# An antibody Fv against ATP:cob(I)alamin adenosyltransferase

The starting design is an antibody Fv that sits across a helical patch and adjoining loops of ATP:cob(I)alamin adenosyltransferase from Pseudomonadota. All structures and outcomes here are computed predictions, untested by experiment.

Target: MRRTVMRRHDIFMLICSAEFAPPDDPLMSETAREGNEVMQLTSRQAQAILDGGEAKANELGLPVVVAVLDAGAHLKAFRRMDGAVLASIDIAIRKATTAALFQANSEAVWEYCKPGAPAQGLQLTNGGLATFGGGIPLRSLDGTVIGALGVSGGAVSQDIEVAQAALGAFENLIR

Starting design: VH: DVQLQESGPGLVKPSQSLSLTCTVTGYTYTILTFFNWIRQFPGNKLEWMGYITYKGDIYYNPSLKSRISITRDTSKNQFFLQLNSVTTEDTATYYCAIYSNNKEYWGQGTLVTVSA VL: DIVLTQSPTIMSVSPGEKVTLTCSASSSVNSRDFYWYQQKPGSSPKVWIYSTSILQSGVPARFSGSGSGTSYSLTISSMEAEDAASYFCLQSEGSTRTFGGGTKLELK

The two are predicted to dock like this:
Amino acid sequence: MRRTVMRRHDIFMLICSAEFAPPDDPLMSETAREGNEVMQLTSRQAQAILDGGEAKANELGLPVVVAVLDAGAHLKAFRRMDGAVLASIDIAIRKATTAALFQANSEAVWEYCKPGAPAQGLQLTNGGLATFGGGIPLRSLDGTVIGALGVSGGAVSQDIEVAQAALGAFENLIR
Amino acid sequence: DVQLQESGPGLVKPSQSLSLTCTVTGYTYTILTFFNWIRQFPGNKLEWMGYITYKGDIYYNPSLKSRISITRDTSKNQFFLQLNSVTTEDTATYYCAIYSNNKEYWGQGTLVTVSA
Amino acid sequence: DIVLTQSPTIMSVSPGEKVTLTCSASSSVNSRDFYWYQQKPGSSPKVWIYSTSILQSGVPARFSGSGSGTSYSLTISSMEAEDAASYFCLQSEGSTRTFGGGTKLELK
């Protein structure tokens, strides 16, 4: 059987420019998975991300938007806290989109597209990229990006803080 | 676990070329990957020498532009520094580093002494 | 080229004291492209603060960064022994990077 996974090195080509097969054994859960299988982001995981982000935002007294996307950058889950600025709806989604497409924190893209950098203007592609903090890729235990989260509502440093807490909730759950 | 290791001659004579290799393990490259060379002189002053991106975009410190060459071989997980026409003022600890995802990964450094 | 100036070269501070390290730029630097590095003897430099004020993962909350334009600072609210190190500022305008000369922070 051919296992299809996105190879880590195939990531650099994206930008130029991502639980059971039953064996005969009835205890399929005991069968070790071989190679790199793509784990899909579950709705339970997405809700934990939203809960973790909102809990941190409440601690800061900051209403935010949290967006969760799957590996294809399609919306998986979304939460707009009461009082969040309307612009943060799209900004949170664009941060998560950026993180999914580049498989890196959204702010990391700035180095490549800032004035004078190799890909100046890249942020105008892909329907618009948010190249500032608050977008984070979601990785399975083997390092494969299976989705992304994005947070907007406060200062960029606050959005990063909320995004890191949301990531922590996801990481605790997949352990 | 990401690790970088500099390798090359520890002693180079004046007017010759300094050549170093950085070997990278445990890192998955992206379009956002910047492969850097930095040196630290006696007295602790740091100097960024240049970078090459994963796609091959190259930028050098203007003070070194006439003497420096940075290349990479992503199939071997290596990138390289060549500094031509060295003098004793090029004596320094040379570091390789990767910038990616708001993190930097540095090698431990290798001392290169330029003396007759 | 932008020149970053850190002064003094050495600063001695007693435990518990507030520390402020400064870095002056010869021309305006985008605060998004301004960094602080920490280096201990025998180790390579580490990014400590990026984008002027954002702490790298694992950096104690007693650290903060601020500034804009030509004037930037790193602050330690209460000096601890483990904070004794050399600190370098860096700017990364465009495709080039420039380090400041560094300040060695010592415990009195």
């Amino acid at each position: 059987m051919r296992r299809t996974v996105m190879r880590r090195h195939d990531i650099f080509m994206l930008i130029c420019s991502a639980e059971f097969a039953p064996p005969d054994d009835p205890l399929m859960s005991e069968t070790a998975r071989e190679g790199n299988e793509v784990m899909q982001l579950t709705s339970r995981q997405a809700q934990a991300i939203l809960d973790g982000g909102e809990a941190k935002a409440n601690e800061l007294g900051l209403p935010v938007v949290v967006a969760v996307l799957d590996a294809g950058a399609h919306l998986k889950a979304f939460r707009r806290m009461d009082g969040a600025v309307l612009a943060s709806i799209d900004i949170a989604i664009r941060k998560a989109t950026t993180a999914a497409l580049f498989q890196a924190n959204s702010e990391a893209v700035w180095e490549y597209c800032k004035p004078g950098a190799p890909a100046q203007g890249l942020q105008l592609t892909n329907g618009g990229l948010a190249t500032f903090g608050g977008g984070i890729p979601l990785r399975s235990l083997d390092g494969t990006v299976i989705g992304a989260l994005g947070v907007s509502g406060g200062a960029v440093s606050q959005d990063i803080e909320v995004a890191q807490a949301a990531l922590g909730a996801f990481e605790n759950l997949i352990r | 676990d990401v690790q970088l290791q500099e390798s090359g001659p520890g002693l180079v004579k004046p007017s010759q070329s300094l050549s170093l290799t950085c070997t990278v393990t445990g890192y998955t490259y992206t379009i956002l990957t910047f492969f850097n060379w930095i040196r630290q002189f006696p007295g602790n002053k740091l100097e960024w020498m240049g970078y090459i991106t994963y796609k091959g975009d190259i930028y050098y410190n203007p003070s070194l532009k006439s003497r420096i060459s940075i290349t990479r071989d992503t199939s071997k997980n290596q990138f390289f520094l060549q500094l031509n026409s060295v003098t004793t003022e090029d004596t320094a600890t040379y570091y390789c580093a990767i910038y990616s995802n708001n993190k930097e990964y540095w090698g431990q450094g290798t001392l290169v002494t330029v003396s007759a | 080229d932008i020149v970053l100036t850190q002064s003094p070269t050495i600063m001695s501070v007693s435990p518990g004291e507030k520390v402020t390290l400064t870095c002056s730029a010869s021309s305006s630097v985008n605060s998004r492209d301004f960094y602080w590095y920490q280096q201990k003897p025998g180790s390579s430099p580490k990014v400590w603060i990026y984008s002027t004020s954002i702490l790298q993962s694992g950096v104690p909350a007693r650290f903060s960064g601020s500034g804009s334009g030509t004037s930037y600072s790193l602050t330690i609210s209460s000096m601890e022994a483990e904070d004794a190190a050399s600190y370098f500022c860096l700017q990364s305008e465009g495709s080039t990077r420039t380090f400041g000369g560094g300040t060695k922070l010592e415990l009195k």

Numbering is sequential along each chain. Binder residues are marked VH or VL, and unmarked residues are the target's.

VH Ile31, Leu32 and Phe34 gather around the target's Tyr112, while CDR-H3 lies along the stretch from Ala104 to Glu111. VL meets Glu107, Trp110, Glu111 and Lys114.

## The CDR-H2 and CDR-L3 side

VH Lys55 only grazes Tyr112. If the binder carried VH K55V, would its predicted binding get stronger?

No, it is expected to stay about the same. Valine grazes Tyr112 too, suggesting that this position contributes little. The starting design remains the running best.

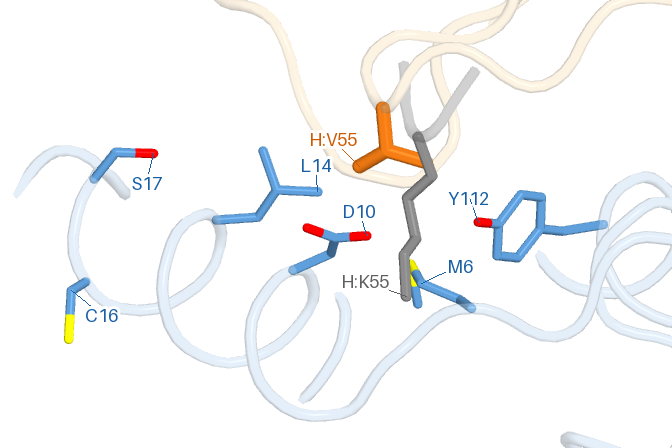
VH K55V is shown with the old side chain gray, the new one orange and target residues, including Tyr112, blue. Throughout, dashed lines are the polar contacts of just the one model drawn; only those that persist from model to model count as bonds in the text.

VH Phe34 rests against Glu111 and Tyr112, VH Tyr59 lies on Pro118, and VL Ser92 hydrogen-bonds to Lys114. Judge the variant with VH F34L, VH Y59H and VL S92R: does predicted binding drop?

Yes, it drops sharply in the model, and the variant is set aside. The binder cannot be placed reliably, so no contacts explain the loss. Arginine might repel Lys114, but the substitutions cannot be judged separately.

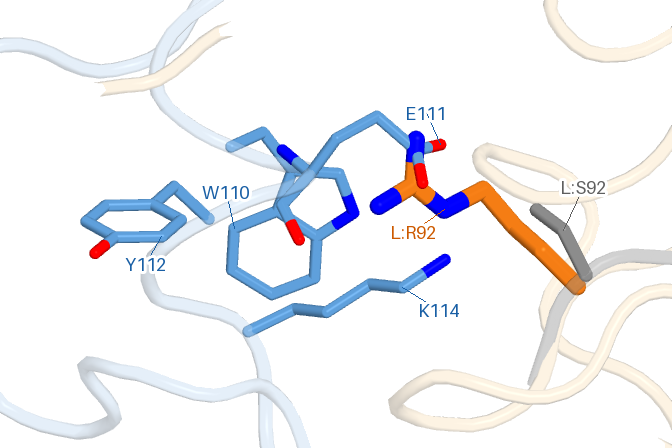
VL S92R is laid onto the earlier pose beside Trp110, Glu111, Tyr112 and Lys114.

VL Ser95 brushes Gly116. What happens to binding in the VL S95A variant?

It is predicted to stay put. Alanine makes the same faint contact, so the hydroxyl seems dispensable. The running best keeps serine.

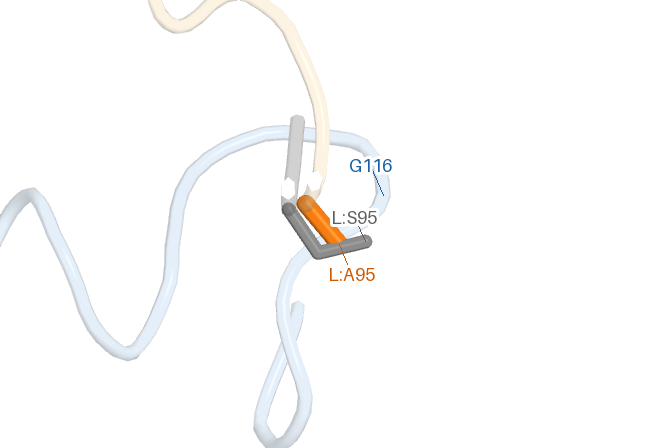
VL S95A is shown with Gly116.

## CDR-H3 and the neighbouring loops

VH Asn102 hydrogen-bonds to Glu107 and lies against it and Ala108, while VL Gly94 skims the loop from Lys114 to Ala117. How does VH N102L with VL G94R change affinity?

The pair raises predicted affinity, and this variant becomes the running best. VH Leu102 gives up the hydrogen bond but fits against Asn105, Glu107 and Ala108, whereas VL Arg94 only brushes Pro115 and Gly116. Broader packing may explain the gain, though neither substitution is tested alone.

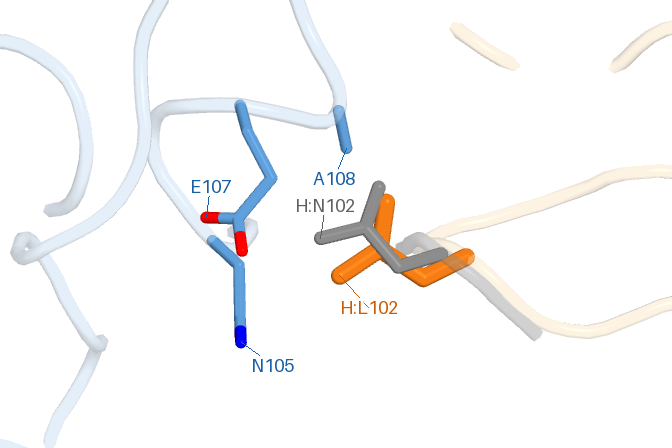
VH N102L is shown with Asn105, Glu107 and Ala108.

VH Leu102 now covers that patch, VL Arg94 skims the loop, and VH Phe34 still meets Glu111 and Tyr112. Are VH F34I, VH L102D and VL R94Y together tolerated without loss of affinity?

No, predicted affinity falls, and none is kept. VH Ile34 retains both partners, VL Tyr94 settles on Pro115, and the VH Ile31 backbone gains a hydrogen bond to Tyr112. VH Asp102, however, merely grazes Asn105. Lost packing and a negative charge near Glu107 plausibly contribute.

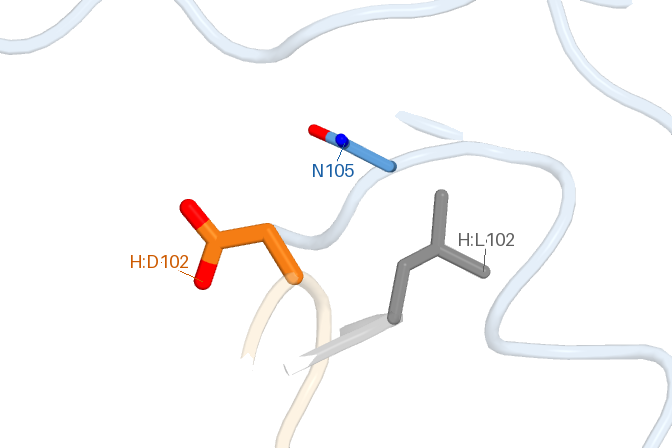
VH L102D is shown near Asn105, with the old binder laid onto the new pose.

VH Asn101 lies against Ala104 and Asn105, hydrogen-bonding to the latter's backbone. VH Leu102 covers Asn105, Glu107 and Ala108, and VL Ile54 contacts Ile160. If the binder carried VH N101H, VH L102T and VL I54V, would predicted binding strengthen?

No, it is expected to weaken, so the running best stands. VH His101 keeps Ala104 but bonds to the Gln103 backbone instead, VH Thr102 keeps Glu107 and Ala108, and VL Val54 still reaches Ile160. Losing hold of Asn105 may be the cost, although VH Tyr59 also leaves Pro118.

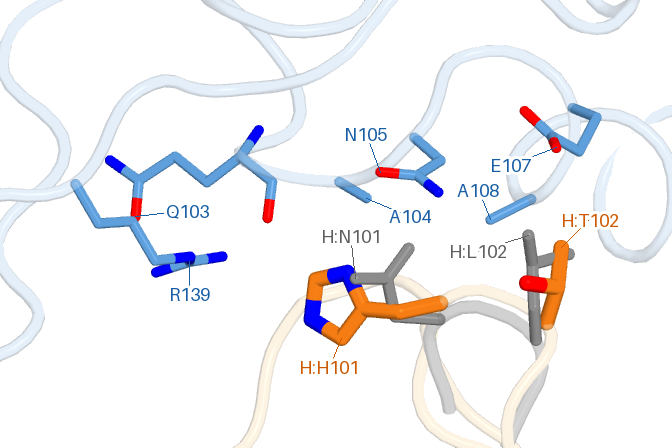
VH N101H and L102T are shown with Gln103, Ala104, Asn105, Glu107 and Ala108.

## CDR-H1 and the VL framework

VH Leu32 nestles among Phe102, Ala108, Val109 and Tyr112. Judge the VH L32M variant: does predicted binding drop?

No, it holds steady in the model, and leucine stays. The pose shifts, leaving methionine against Val109 and Tyr112. A flexible hydrophobic side chain apparently serves about as well.

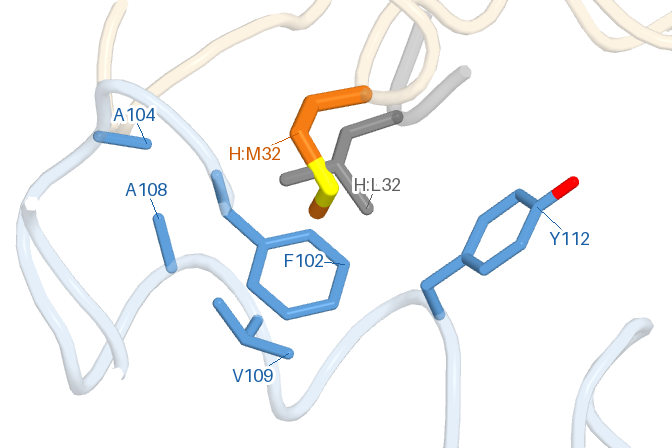
VH L32M is shown with Phe102, Ala108, Val109 and Tyr112, the old binder laid onto the new pose.

In the running best, VL Tyr50 only grazes Glu107, and VL Arg94 brushes Pro115 and Gly116. What happens to binding with VL Y50L and VL R94Y?

It is predicted to go down, and both are discarded. VL Leu50 finds no lasting contact, VL Tyr94 rests on Pro115, and VH Tyr59 loses Pro118. Leucine offers a carboxylate no polar partner, which may matter, but either substitution could be responsible.

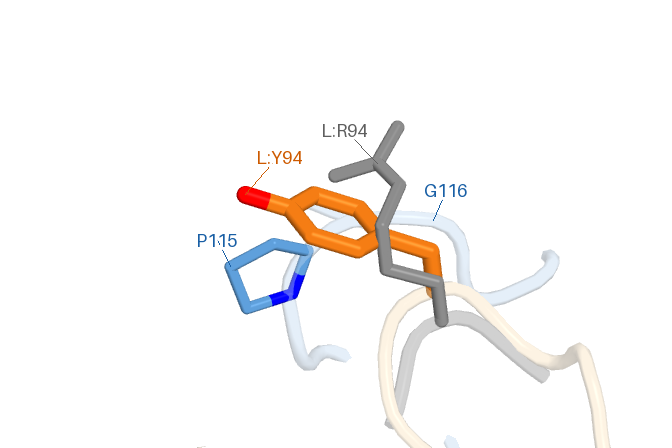
VL R94Y is shown with Pro115 and Gly116.

VL Tyr50, a framework residue, thus remains at the fringe of Glu107. How does VL Y50R change affinity?

It raises predicted affinity and joins the running best. Arginine forms a salt bridge with Glu107. This lone substitution earns the credit, probably because its long, positive side chain complements the acid as neither tyrosine nor leucine can.

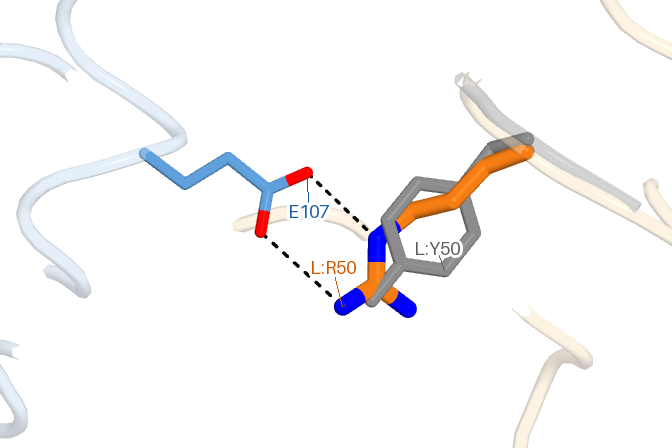
VL Y50R is shown with Glu107.

VH Leu32 occupies its hydrophobic patch, VH Tyr99 lies against Glu111, and VL Arg32 rests on Trp110 while hydrogen-bonding to the Thr131 backbone. Are VH L32W, VH Y99H and VL R32T tolerated without loss of affinity?

No, computed affinity declines, and the running best is unchanged. In a shifted pose, VH Trp32 meets Phe12 and Tyr112, VH His99 hardly reaches Glu111, and VL Thr32 keeps only Trp110. VL Arg94 gains Pro115, but VH Ile31 leaves Phe102 and VL Asp33 loses its packing against Lys114. Tryptophan may be too bulky, though the other substitutions also shed contacts.

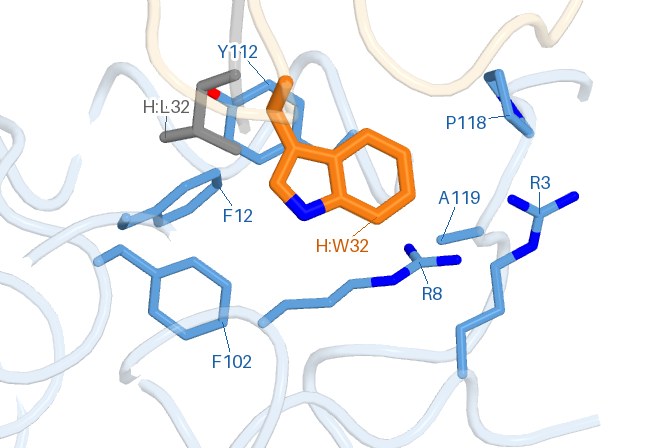
VH L32W is shown with Phe12, Phe102 and Tyr112, the old binder laid onto the new pose.

VH Thr30 has no stable partner, VH Leu32 sits between Phe102 and Tyr112, and VL Asp33 bonds to Trp110 and Lys114 near the like-charged Glu111. If the binder carried VH T30H, VH L32R and VL D33E, would predicted binding strengthen?

No, it weakens in the model, and none carries forward. VH His30 gains a hydrogen bond to the Gln103 backbone, and VL Glu33 preserves the aspartate's contacts. VH Arg32 keeps Phe102 and Tyr112 but loses Ala108 and Val109, while VH Ile31 leaves Phe102. A charge probably suits this nonpolar patch poorly.

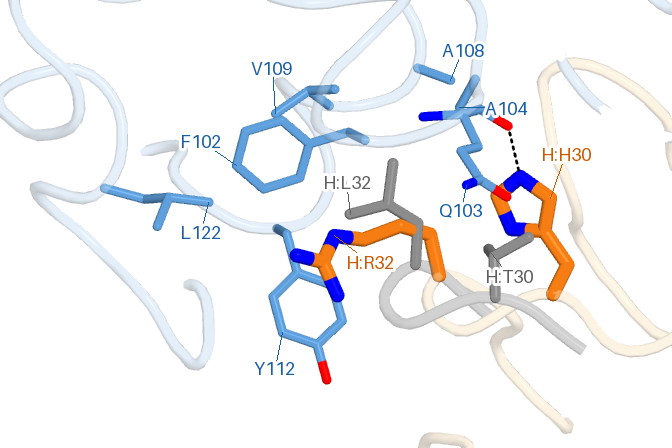
VH L32R and T30H are shown with Phe102, Gln103, Ala108, Val109 and Tyr112.

## Along the target helix and the following loop

VH Tyr59 lies on Pro118 and hydrogen-bonds to the Gly116 backbone, VH Ser100 has no lasting contact, and VL Ser51 grazes Glu107. Judge the variant with VH Y59F, VH S100G and VL S51R: does predicted binding drop?

No, it climbs in the model, and all three enter the running best. VL Arg51 forms salt bridges with Glu107 and Glu111 and hydrogen-bonds to the Glu107 backbone. VH Gly100 skims Ala104 and Ala108, and VH Phe59 disengages as VH Tyr51 takes over Pro118.

Packing is lost between VH Tyr99 and Glu111, VH Leu102 and Ala108, and VL Asp33 and Lys114. The new charge pairing plausibly outweighs this, although no variant isolates it.

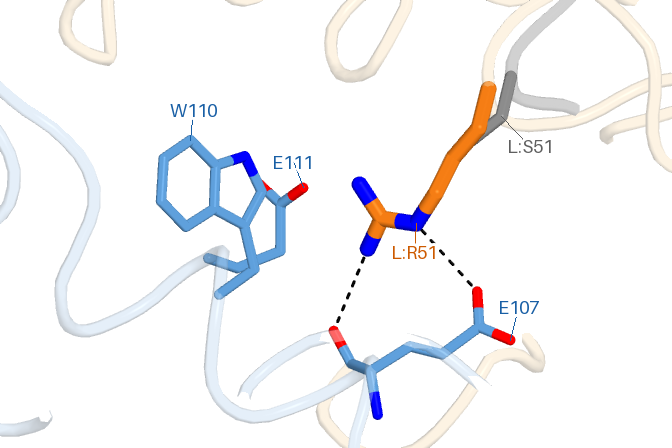
VL S51R is shown with Glu107, Trp110 and Glu111.

VL Arg50 lies against Glu107 and forms a salt bridge with it. What happens to binding in the VL R50T variant?

It is predicted to fall steeply, so arginine stays. Threonine makes no stable contact, and VL Arg51 loses its bridge to Glu111, although VH Leu102 and VL Asp33 regain their packing. VL Arg50 therefore seems both to hold Glu107 and to support its neighbour.

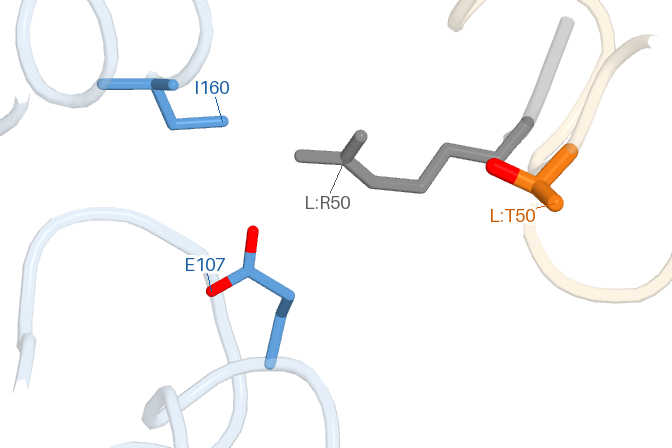
VL R50T is shown with Glu107 and Ile160.

VH Tyr29 has no regular target partner, while VH Leu32 and Phe34 together cover Phe102, Ala108, Val109, Glu111 and Tyr112. How do VH Y29F, L32T and F34L change affinity?

They lower predicted affinity and are dropped. None of the new residues holds a contact. VH Ile31 leaves Phe102, VH Asp57 loses its hydrogen bond to Tyr112, and Pro118 passes from VH Tyr51 to VH Phe59. Smaller side chains probably leave the patch underfilled, and added packing by VH Leu102 and VL Arg51 apparently cannot compensate.

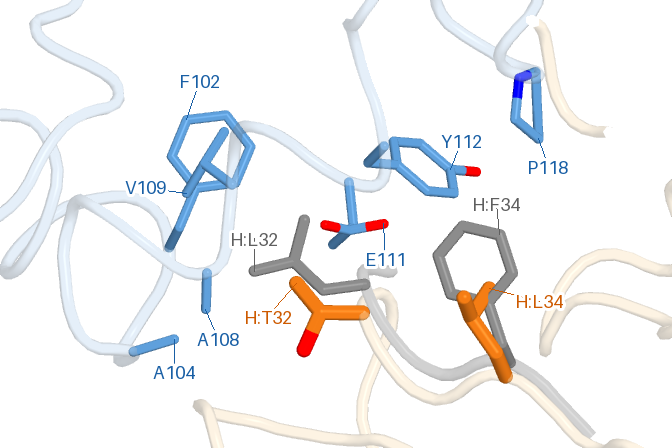
VH L32T and F34L are shown with Phe102, Ala108, Val109, Glu111 and Tyr112.

VL Ser95 now hydrogen-bonds to the Gly116 backbone. Is VL S95I tolerated without loss of affinity?

Yes, predicted affinity is about unchanged, and the running best keeps serine. Isoleucine lies against Gly116 and Ala117. VL Ile54 regains Ile160, VH Phe59 replaces VH Tyr51 on Pro118, and VH Asp57 loses its bond to Tyr112. These gains and losses seem to cancel.

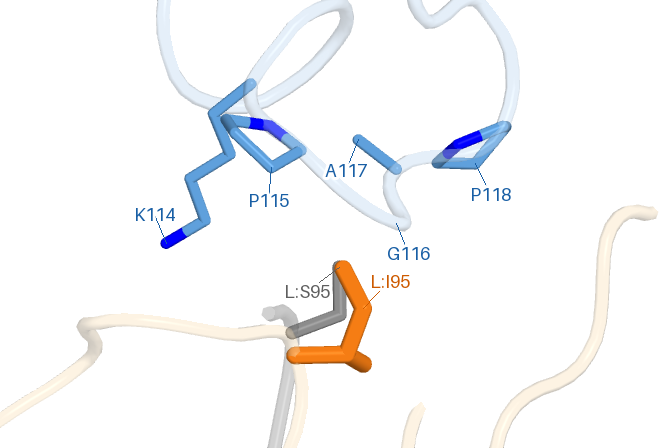
VL S95I is shown with the target loop from Lys114 to Pro118.

## The whole interface

The overall best design carries VH Y59F, S100G and N102L with VL Y50R, S51R and G94R. Its predicted binding is far better than the starting design's, and its interface is modelled with confidence.

Final design: VH: DVQLQESGPGLVKPSQSLSLTCTVTGYTYTILTFFNWIRQFPGNKLEWMGYITYKGDIFYNPSLKSRISITRDTSKNQFFLQLNSVTTEDTATYYCAIYGNLKEYWGQGTLVTVSA VL: DIVLTQSPTIMSVSPGEKVTLTCSASSSVNSRDFYWYQQKPGSSPKVWIRRTSILQSGVPARFSGSGSGTSYSLTISSMEAEDAASYFCLQSERSTRTFGGGTKLELK

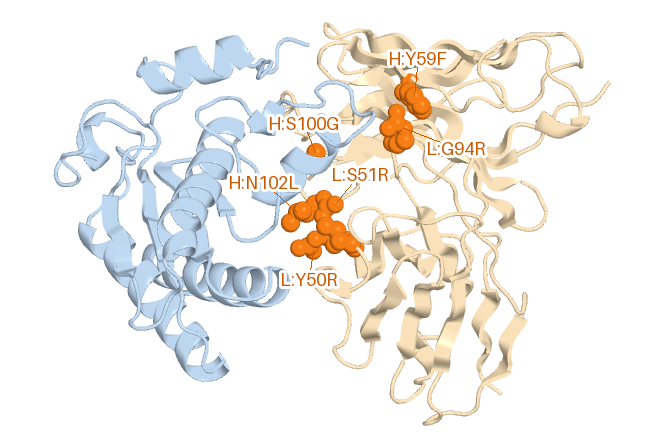
The final complex shows the target in pale blue, the binder in pale orange and side chains that differ from the start as orange spheres.

The predictions favor long, positive side chains facing Glu107 and Glu111. Arginine at VL 50 has the clearest support, with arginine at VL 51 supported as part of a group. They also favor medium-sized hydrophobic residues: leucine or methionine at VH 32 against Val109 and Tyr112, and leucine at VH 102 against Asn105 and Glu107.

The best design retains aromatic VH Phe34 and the polar contacts of VH Asn101 and VL Arg32, Asp33 and Ser92, though their individual worth is unresolved. VH 55 and VL 95 appear permissive.

The predictions argue most directly against a short, neutral residue at VL 50. Less certainly, since these substitutions come in groups, they disfavor bulky, charged or small polar residues at VH 32, smaller ones at VH 34, and aspartate or threonine at VH 102.